Target, an HMG box domain-containing protein from Paramecium: MSKQRSKQQQPDQSGPEKQSSAYRKFCDQELVLLQQQYPKRTTEELIKLINLKWLVKEKEKINNKKYFQQNGFVIINDNEKVPVPQPPPPVMIIFQKQMRQQLEMTHPEYNGTQIDRTIKFEWGSNSALKEKAAEEYKKLRQEFENQKKEFKIKYGFWPQHKKHLGEQGNQIHHSSQQANPLACLLNKKVKQE

Starting design, a minibinder of 63 residues: SDLDEYIQNLVEQREGAFDKMKRTLAKIEAVGEDNPELFKQAAEDYEEYMRIQREYAAAKARQ

The two are predicted to dock like this:
Amino acid sequence: MSKQRSKQQQPDQSGPEKQSSAYRKFCDQELVLLQQQYPKRTTEELIKLINLKWLVKEKEKINNKKYFQQNGFVIINDNEKVPVPQPPPPVMIIFQKQMRQQLEMTHPEYNGTQIDRTIKFEWGSNSALKEKAAEEYKKLRQEFENQKKEFKIKYGFWPQHKKHLGEQGNQIHHSSQQANPLACLLNKKVKQE
Amino acid sequence: SDLDEYIQNLVEQREGAFDKMKRTLAKIEAVGEDNPELFKQAAEDYEEYMRIQREYAAAKARQ
């Protein structure tokens, strides 16, 4: 997807500075809903409520990120901790574990240095064992993707993995409740990071 | 230090104010109908949280 830096932006903007696009989208969506629900409230009163909701949403996002980084789960509602499905380790790590197990059985006399050297050599040359590790990875990856789908259905979001402070712009945020028994729902809406 | 204790007290106040905002929001959503006292409470809770947050930021900058 191309970068959306529109060339329609004027050099001299006579209005206020642009707000965060996420906040603006949230505000527009919430205002429509809240005007329908509270027709007697003024727009000013509803904007104050929206700002409160936004602050709660943003602080919960930060708290969920912290728990995810430390513990592999997120907080939903009033402190309910929900495990977040974890992706499998890389193929090389699976290979190393499988190779170590094999070496412990076939060469119990090897010390750790000999094992590590052998694993490094076999990673470069043992295509059969690499293929076995790759097949195991594919299986584990499919299981993870299924768990991720179930998590998204049950909680309506997916926490983004953060490898550095930059944003990752490809998570789909969806609030859903389904009567589908396969979801095995806790039936709680969860805020995305 | 006295500053560290002051900052820790502000952190505790901020957490309490945040919990109060969440409870008021939950009451508004649970009631579902227009309740002017809950809207007033929500505005007050928000302003109290923001006051504490500003004081925390000022104290943290001195640390």

The site lay along a helical stretch of the target, where Leu46, Leu49, Leu52, Leu55 and Val56 formed a hydrophobic surface bordered by Lys48, Asn51, Lys53 and Lys59. Gln37 and a loop carrying Tyr38, Lys40 and Arg41 completed it.

The binder met this site with two helices and their connecting loop. Its first helix supplied Phe18, Met21, Leu25 and Ile28, and its second supplied Pro36, Phe39, Tyr46 and Tyr49. Salt bridges joined binder Glu15, Lys22 and Asp34 to target Lys59, Glu60 and Arg41, respectively. All structures and changes in binding were computational predictions, and none was checked by experiment. Each design was made from and compared with the current lead, initially the starting sequence.

Phe39Tyr, in the binder's second helix, ranked far worse than the start. The phenylalanine had nestled among target Tyr38, Arg41, Leu46 and Leu49, where the loop meets the helical surface. The tyrosine variant could not be placed reliably, so its contacts were unknown. A hydroxyl is costly to bury without a hydrogen-bond partner, which may explain why so small an addition was so poorly tolerated.

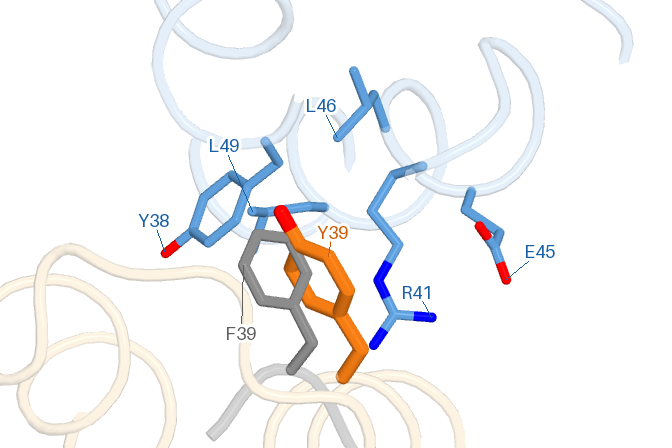
Phe39Tyr, with the old side chain in gray, the new one in orange, and target Tyr38, Arg41, Glu45, Leu46 and Leu49 in blue. Dashes in these pictures mark polar contacts in a single prediction; the discussion ignores those that don't recur across predictions.

Met21Leu, in the first helix, was inferior by the score. Methionine had rested against target Leu52 and Leu55, whereas leucine touched Leu52 and Val56. The binder moved, gaining a salt bridge from its Glu29 to target Lys53 but losing the contacts of Pro36 with target Arg41 and Phe39 with target Leu46. The branched leucine probably fitted this surface less well than the flexible methionine.

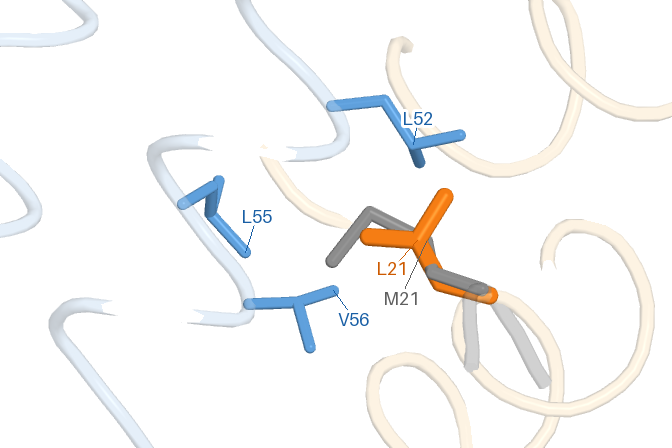
Met21Leu beside target Leu52, Leu55 and Val56, with the old binder overlaid on the new pose.

Phe18Glu, Leu25Met and Glu29Leu together ranked far worse. In the first helix, Phe18 had covered target Val56 and Lys59, Leu25 had lain against Leu52 and Lys53, and Glu29 had only grazed Lys53. No dependable pose emerged for the variant. A carboxylate near the hydrophobic Val56 may have been unfavorable, but the three effects could not be separated.

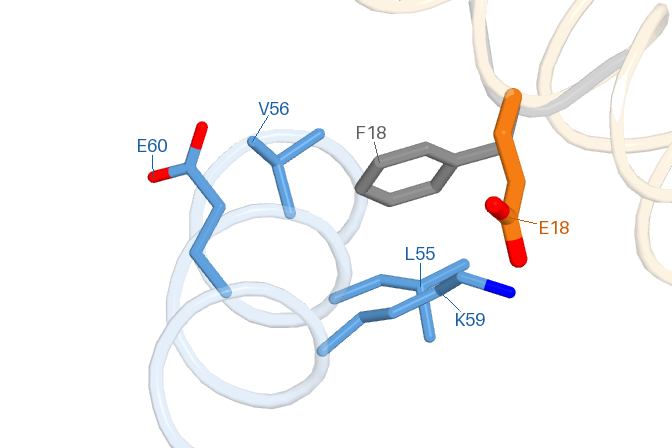
Phe18Glu near target Leu55, Val56, Lys59 and Glu60, with the variant overlaid on the earlier pose.

Ala42Leu left the ranking about the same and was not kept. This second-helix alanine had scarcely reached target Leu49 and Leu52, and leucine made fuller contact with Leu49. As the pose shifted, binder Tyr46 left target Leu52 and Leu55, touching Lys48 and hydrogen-bonding to Asn51, while binder Phe18 replaced Met21 against Leu55. The extra bulk seemed to redistribute contacts without a net benefit.

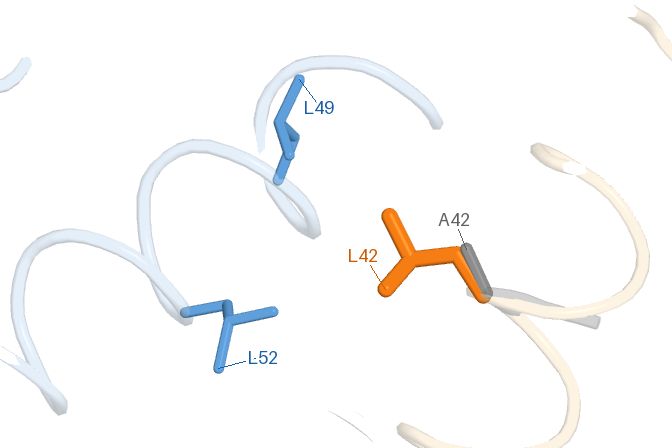
Ala42Leu with target Leu49 and Leu52, the old binder superimposed on the new pose.

Glu47Asp, in the second helix, was superior by the score and became the current lead. Glutamate had made no lasting contact, but aspartate, shorter by one methylene, formed a salt bridge with target Lys48. In the adjusted pose, binder Tyr46 also met Lys48 and Gly32 gained a backbone hydrogen bond to target Tyr38, although Ile28 drew away from target Leu49. The benefit could have come from the charge pair or from the way a shorter side chain let the helix settle.

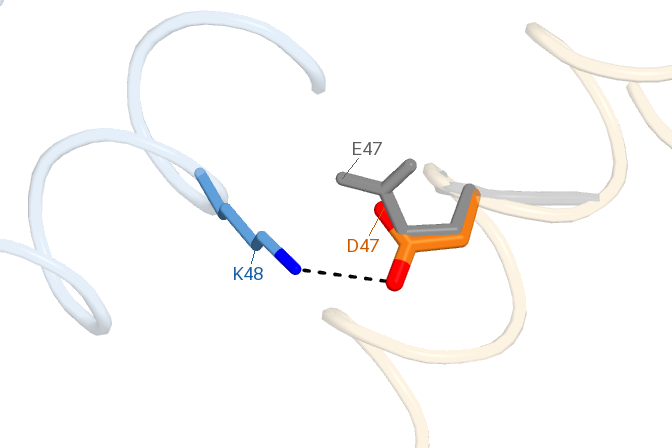
Glu47Asp and target Lys48, with the old binder overlaid on the new pose.

The design combining Leu25Trp, Ile28Leu and Asp34Glu ranked far worse than the new lead. Trp25 still touched target Leu52 and Lys53, Leu28 met Tyr38 and Leu49, and Glu34 kept the salt bridge to Arg41. Some contacts appeared elsewhere, but binder Gly32 lost its backbone hydrogen bonds to target Gln37 and Tyr38, and neither position 34 nor Pro36 remained packed against Arg41. Disturbed seating of the binder's loop was a plausible cause, though no single mutation could be blamed.

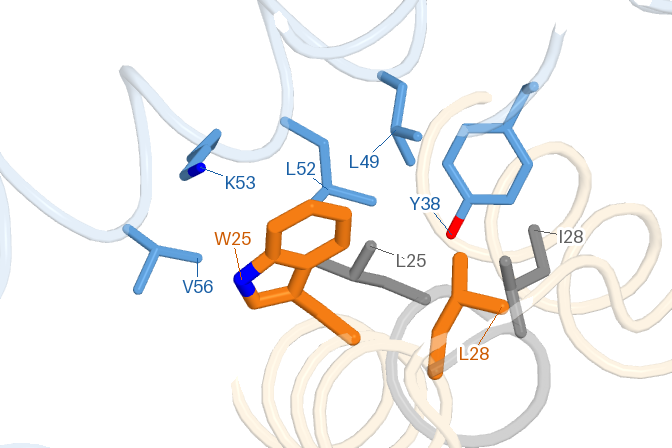
Leu25Trp and Ile28Leu among target Tyr38, Leu49, Leu52, Lys53 and Val56.

Asp47Tyr was far inferior by the score. The salt bridge to target Lys48 gave way to a glancing touch, and the binder shifted. Its Tyr46 parted from target Lys48 and Asn51, and its Gly32 lost the hydrogen bond to Tyr38. New contacts from binder Phe18 and Ile28 did not compensate. Because glutamate had also lacked the bridge, the size of the drop suggested that the bulky ring was itself a problem.

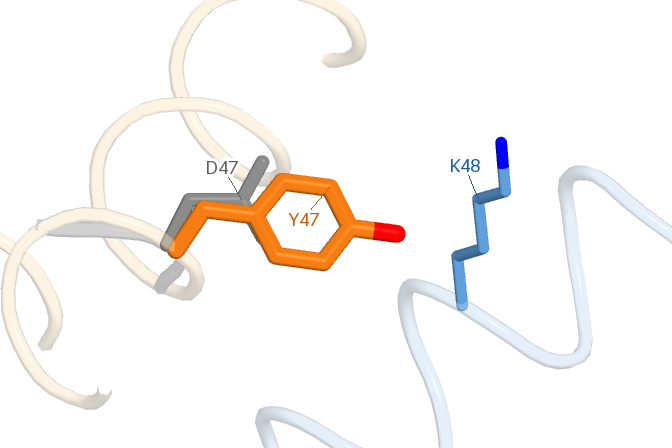
Asp47Tyr next to target Lys48, the old binder superimposed on the new pose.

Phe18Asn ranked better and was carried forward with Asp47 as the current lead. The phenylalanine had touched target Val56 and Lys59, while asparagine kept only Lys59, in a shifted pose. A small, neutral polar group may suit this spot beside a lysine better than a large ring, but the contacts alone did not explain the gain.

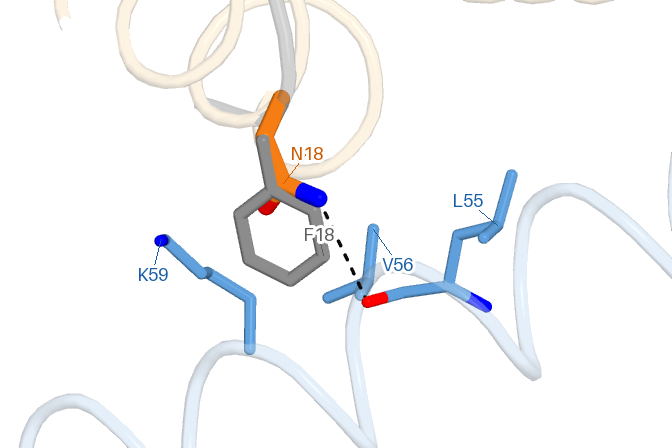
Phe18Asn with target Leu55, Val56 and Lys59, the old binder overlaid on the new pose.

Asp2Ser, Gln8Tyr and Lys22Glu, all in the first helix, together ranked level with the current lead and were not adopted. Position 2 stayed clear of the target, while Tyr8 reached a separate patch at target Lys149, Lys152 and Ile153, joined by binder Asp4, Glu5 and Val11. Glu22 still touched target Val56 but now faced Glu60 with a like charge, and binder Glu15 lost its bridge to Lys59. Gains and losses may have cancelled.

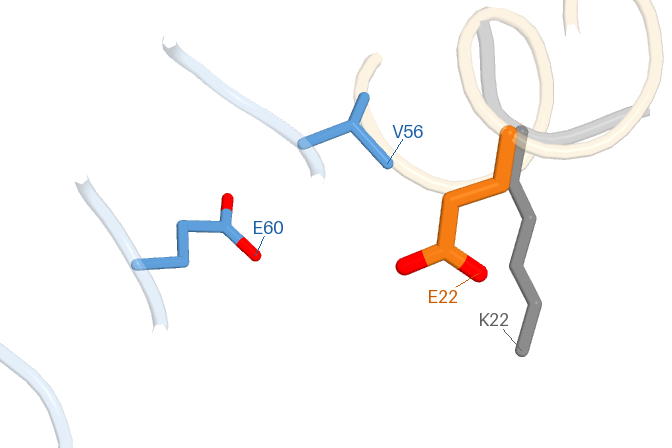
Lys22Glu near target Val56 and Glu60, with the old binder overlaid on the new pose.

Asp2Pro made no appreciable difference to the rank. Neither residue engaged the target, although the pose moved and binder Tyr46 lost contact with target Leu52. Proline usually disrupts a helix, but it was probably tolerated this close to the amino terminus.

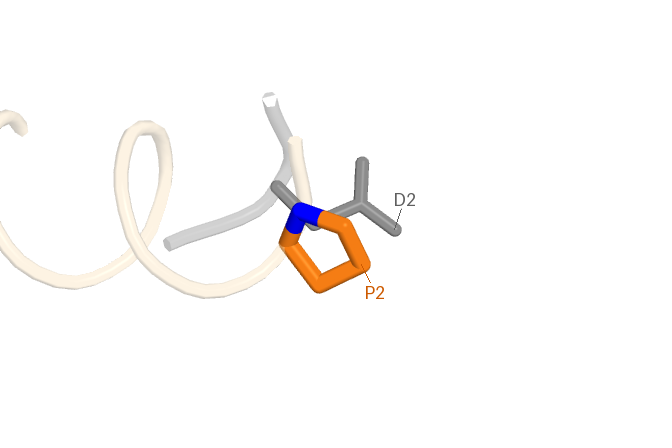
Asp2Pro, with the old binder overlaid on the new pose and no target residue near enough to draw.

With Glu5Phe, the design was comparable to the current lead by the score. The pose shifted, but neither side chain at this early first-helix position held a contact with the target. The added hydrophobic surface apparently found no partner.

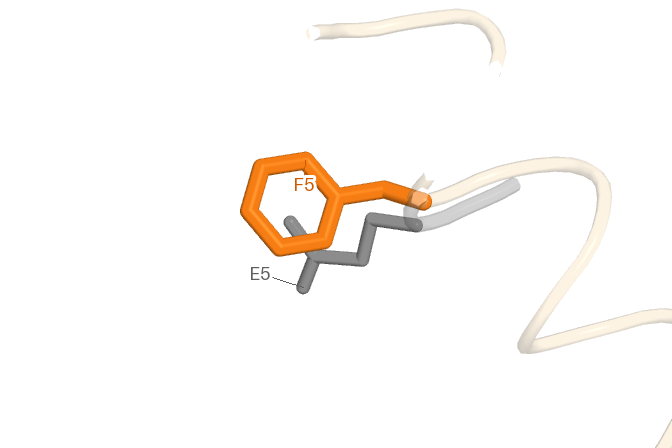
Glu5Phe, the old binder superimposed on the new pose, with no target residue in drawing range.

Leu25Lys also ranked about the same, leaving the current lead in place. Leucine had touched target Leu52 and Lys53, and lysine retained only Lys53. Binder Ile28 regained target Leu49, while Tyr46 lost Leu52. Lysine's long aliphatic stem may have stood in for part of the leucine, with its charged tip free to reach solvent.

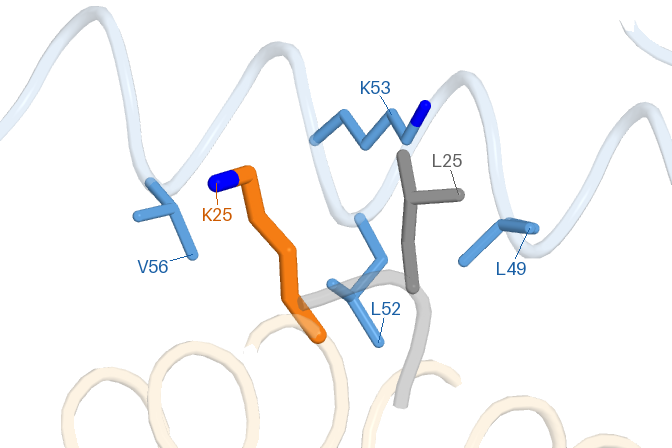
Leu25Lys alongside target Leu49, Leu52, Lys53 and Val56.

Phe39Tyr, now in the background of Asn18 and Asp47, was far inferior by the score. This time a pose was available, in which tyrosine touched target Tyr38, Arg41 and Leu49 but no longer Leu46. The binder shifted, its Gly32 losing the backbone hydrogen bond to target Gln37 and its Pro36 leaving Arg41. The same large drop in two backgrounds suggested that this niche had little tolerance for the hydroxyl's size or polarity.

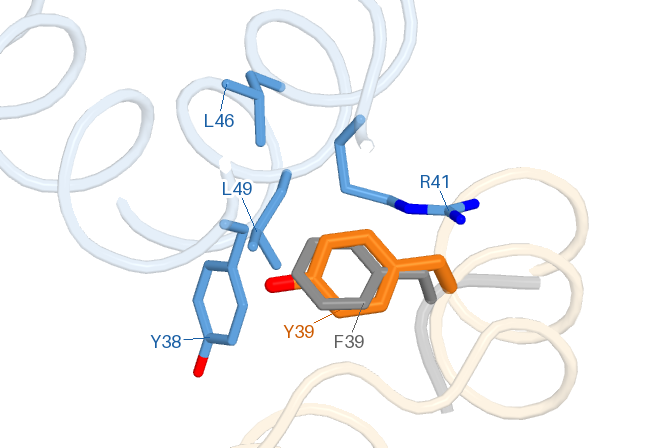
Phe39Tyr among target Tyr38, Arg41, Leu46 and Leu49.

The ranking was essentially unchanged by Gln13Gly. This first-helix position had no persistent target contact before or after, though the pose moved. Glycine tends to destabilize helices, but any such cost did not show in the score.

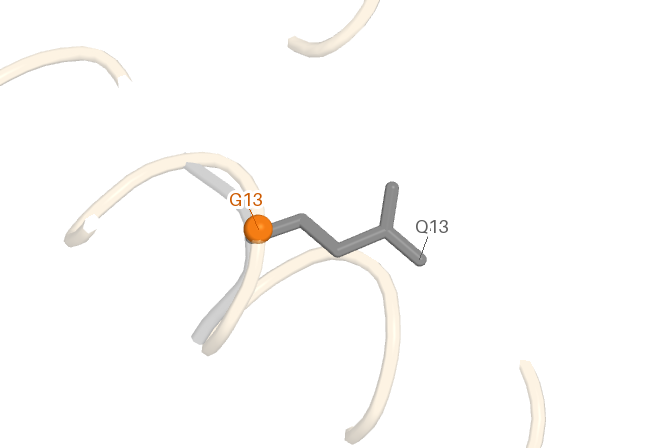
Gln13Gly, with the old binder overlaid on the new pose and no target residue close enough to show.

Gln13Ile likewise ranked alongside the current lead. Isoleucine found no stable partner on the target either, so the position appeared indifferent to side-chain size and polarity. Glutamine was retained.

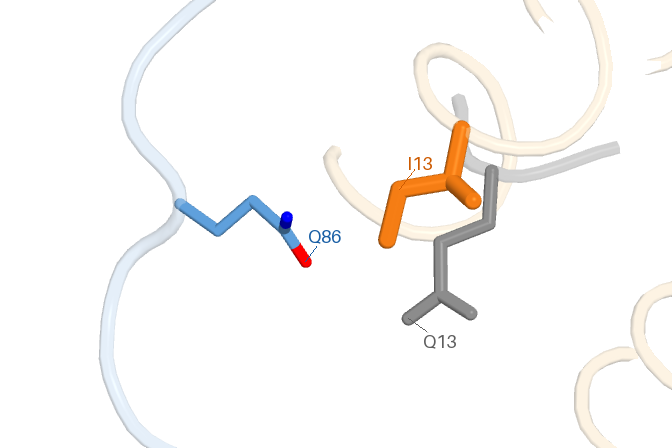
Gln13Ile with target Gln86.

Asp2His, Glu33Gln and Asp47Ser together were about equal to the current lead by the score and were not carried forward. Position 2 remained out of contact, and loop position 33 still only brushed target Tyr38. Ser47 gave up the salt bridge to target Lys48 as the pose shifted. Unless the other mutations offset a loss, that bridge was dispensable. A preference for short side chains at position 47 would fit glutamate, aspartate, tyrosine and serine better than charge alone.

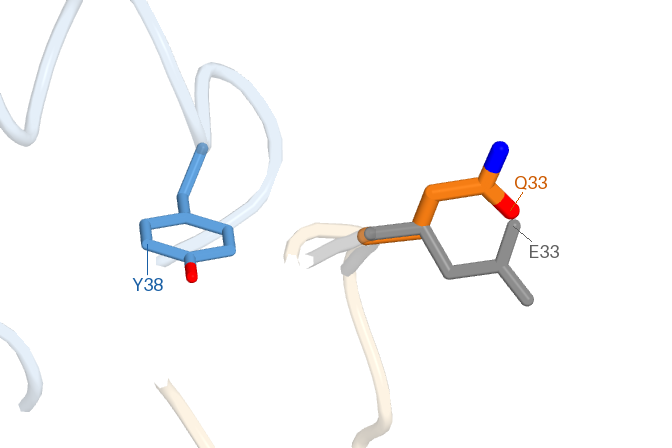
Glu33Gln beside target Tyr38, the old binder superimposed on the new pose.

Tyr6Glu, Lys22Ala and Arg23Met, in the first helix, together ranked better and gave the new lead. Ala22 kept the contact with target Val56 but lost lysine's salt bridge to Glu60, and the pose shifted. Positions 6 and 23 had no sustained target contact in either form. Alanine favors helices, and all three changes made the binder more negative, which might suit a lysine-rich site. The contacts did not account for the gain, however, and no mutation could be credited alone.

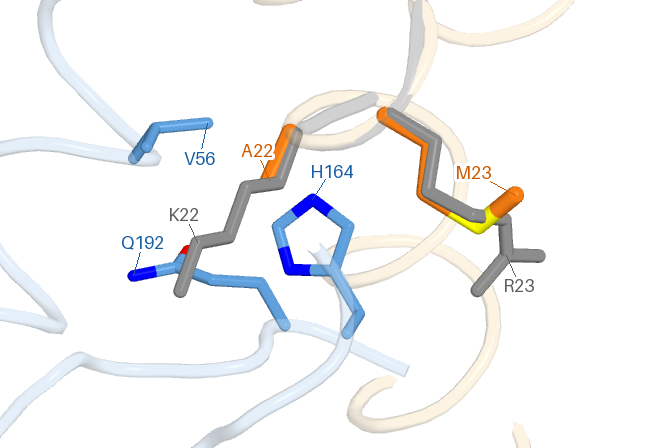
Lys22Ala and Arg23Met with target Val56, His164 and Gln192, the old binder overlaid on the new pose.

That design was the best overall. It carried Tyr6Glu, Phe18Asn, Lys22Ala, Arg23Met and Glu47Asp, ranked far better than the start, and had a confidently predicted interface.

Final design: SDLDEEIQNLVEQREGANDKMAMTLAKIEAVGEDNPELFKQAAEDYDEYMRIQREYAAAKARQ

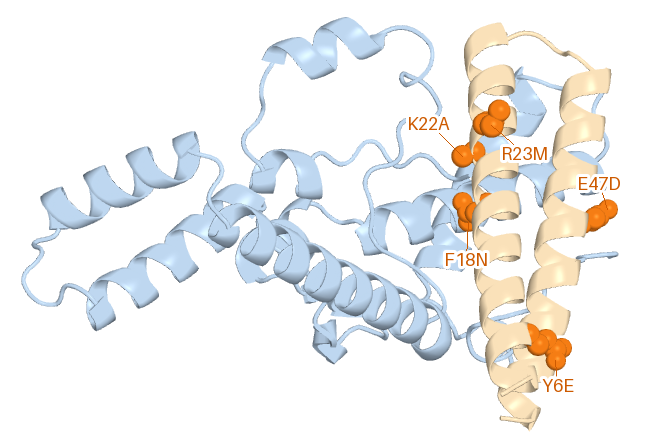
The whole final complex, with the target in pale blue, the binder in pale orange and the side chains that differ from the start as orange spheres.

The predictions favored a binder that covered the target's hydrophobic helical surface while holding the neighboring loop. At the loop end, this meant phenylalanine at binder position 39, against target Tyr38, Arg41 and Leu49. It was supported by binder Gly32, whose backbone hydrogen-bonded to Gln37 and Tyr38, and by binder Asp34 and Pro36 at Arg41. Along the helix, binder Met21 and Tyr46 covered target Leu52 and Leu55, with Tyr49 also on Leu55. Methionine was preferred to leucine at position 21, while the two tyrosines were never varied.

Around that core, the predictions leaned toward small side chains on the binder: asparagine at 18 beside target Lys59, aspartate or perhaps serine at 47 near target Lys48, and, as part of a combined change, alanine at 22 over target Val56. Binder positions 2, 5 and 13 accepted the substitutions tried, as did 42 with leucine and 25 with lysine. The changes to avoid were tyrosine at 39 or 47 and the two combinations that placed methionine or tryptophan at 25 alongside other mutations. Added contacts alone did not ensure better predicted binding, and every modelled pose that lost a Gly32 backbone hydrogen bond ranked far worse.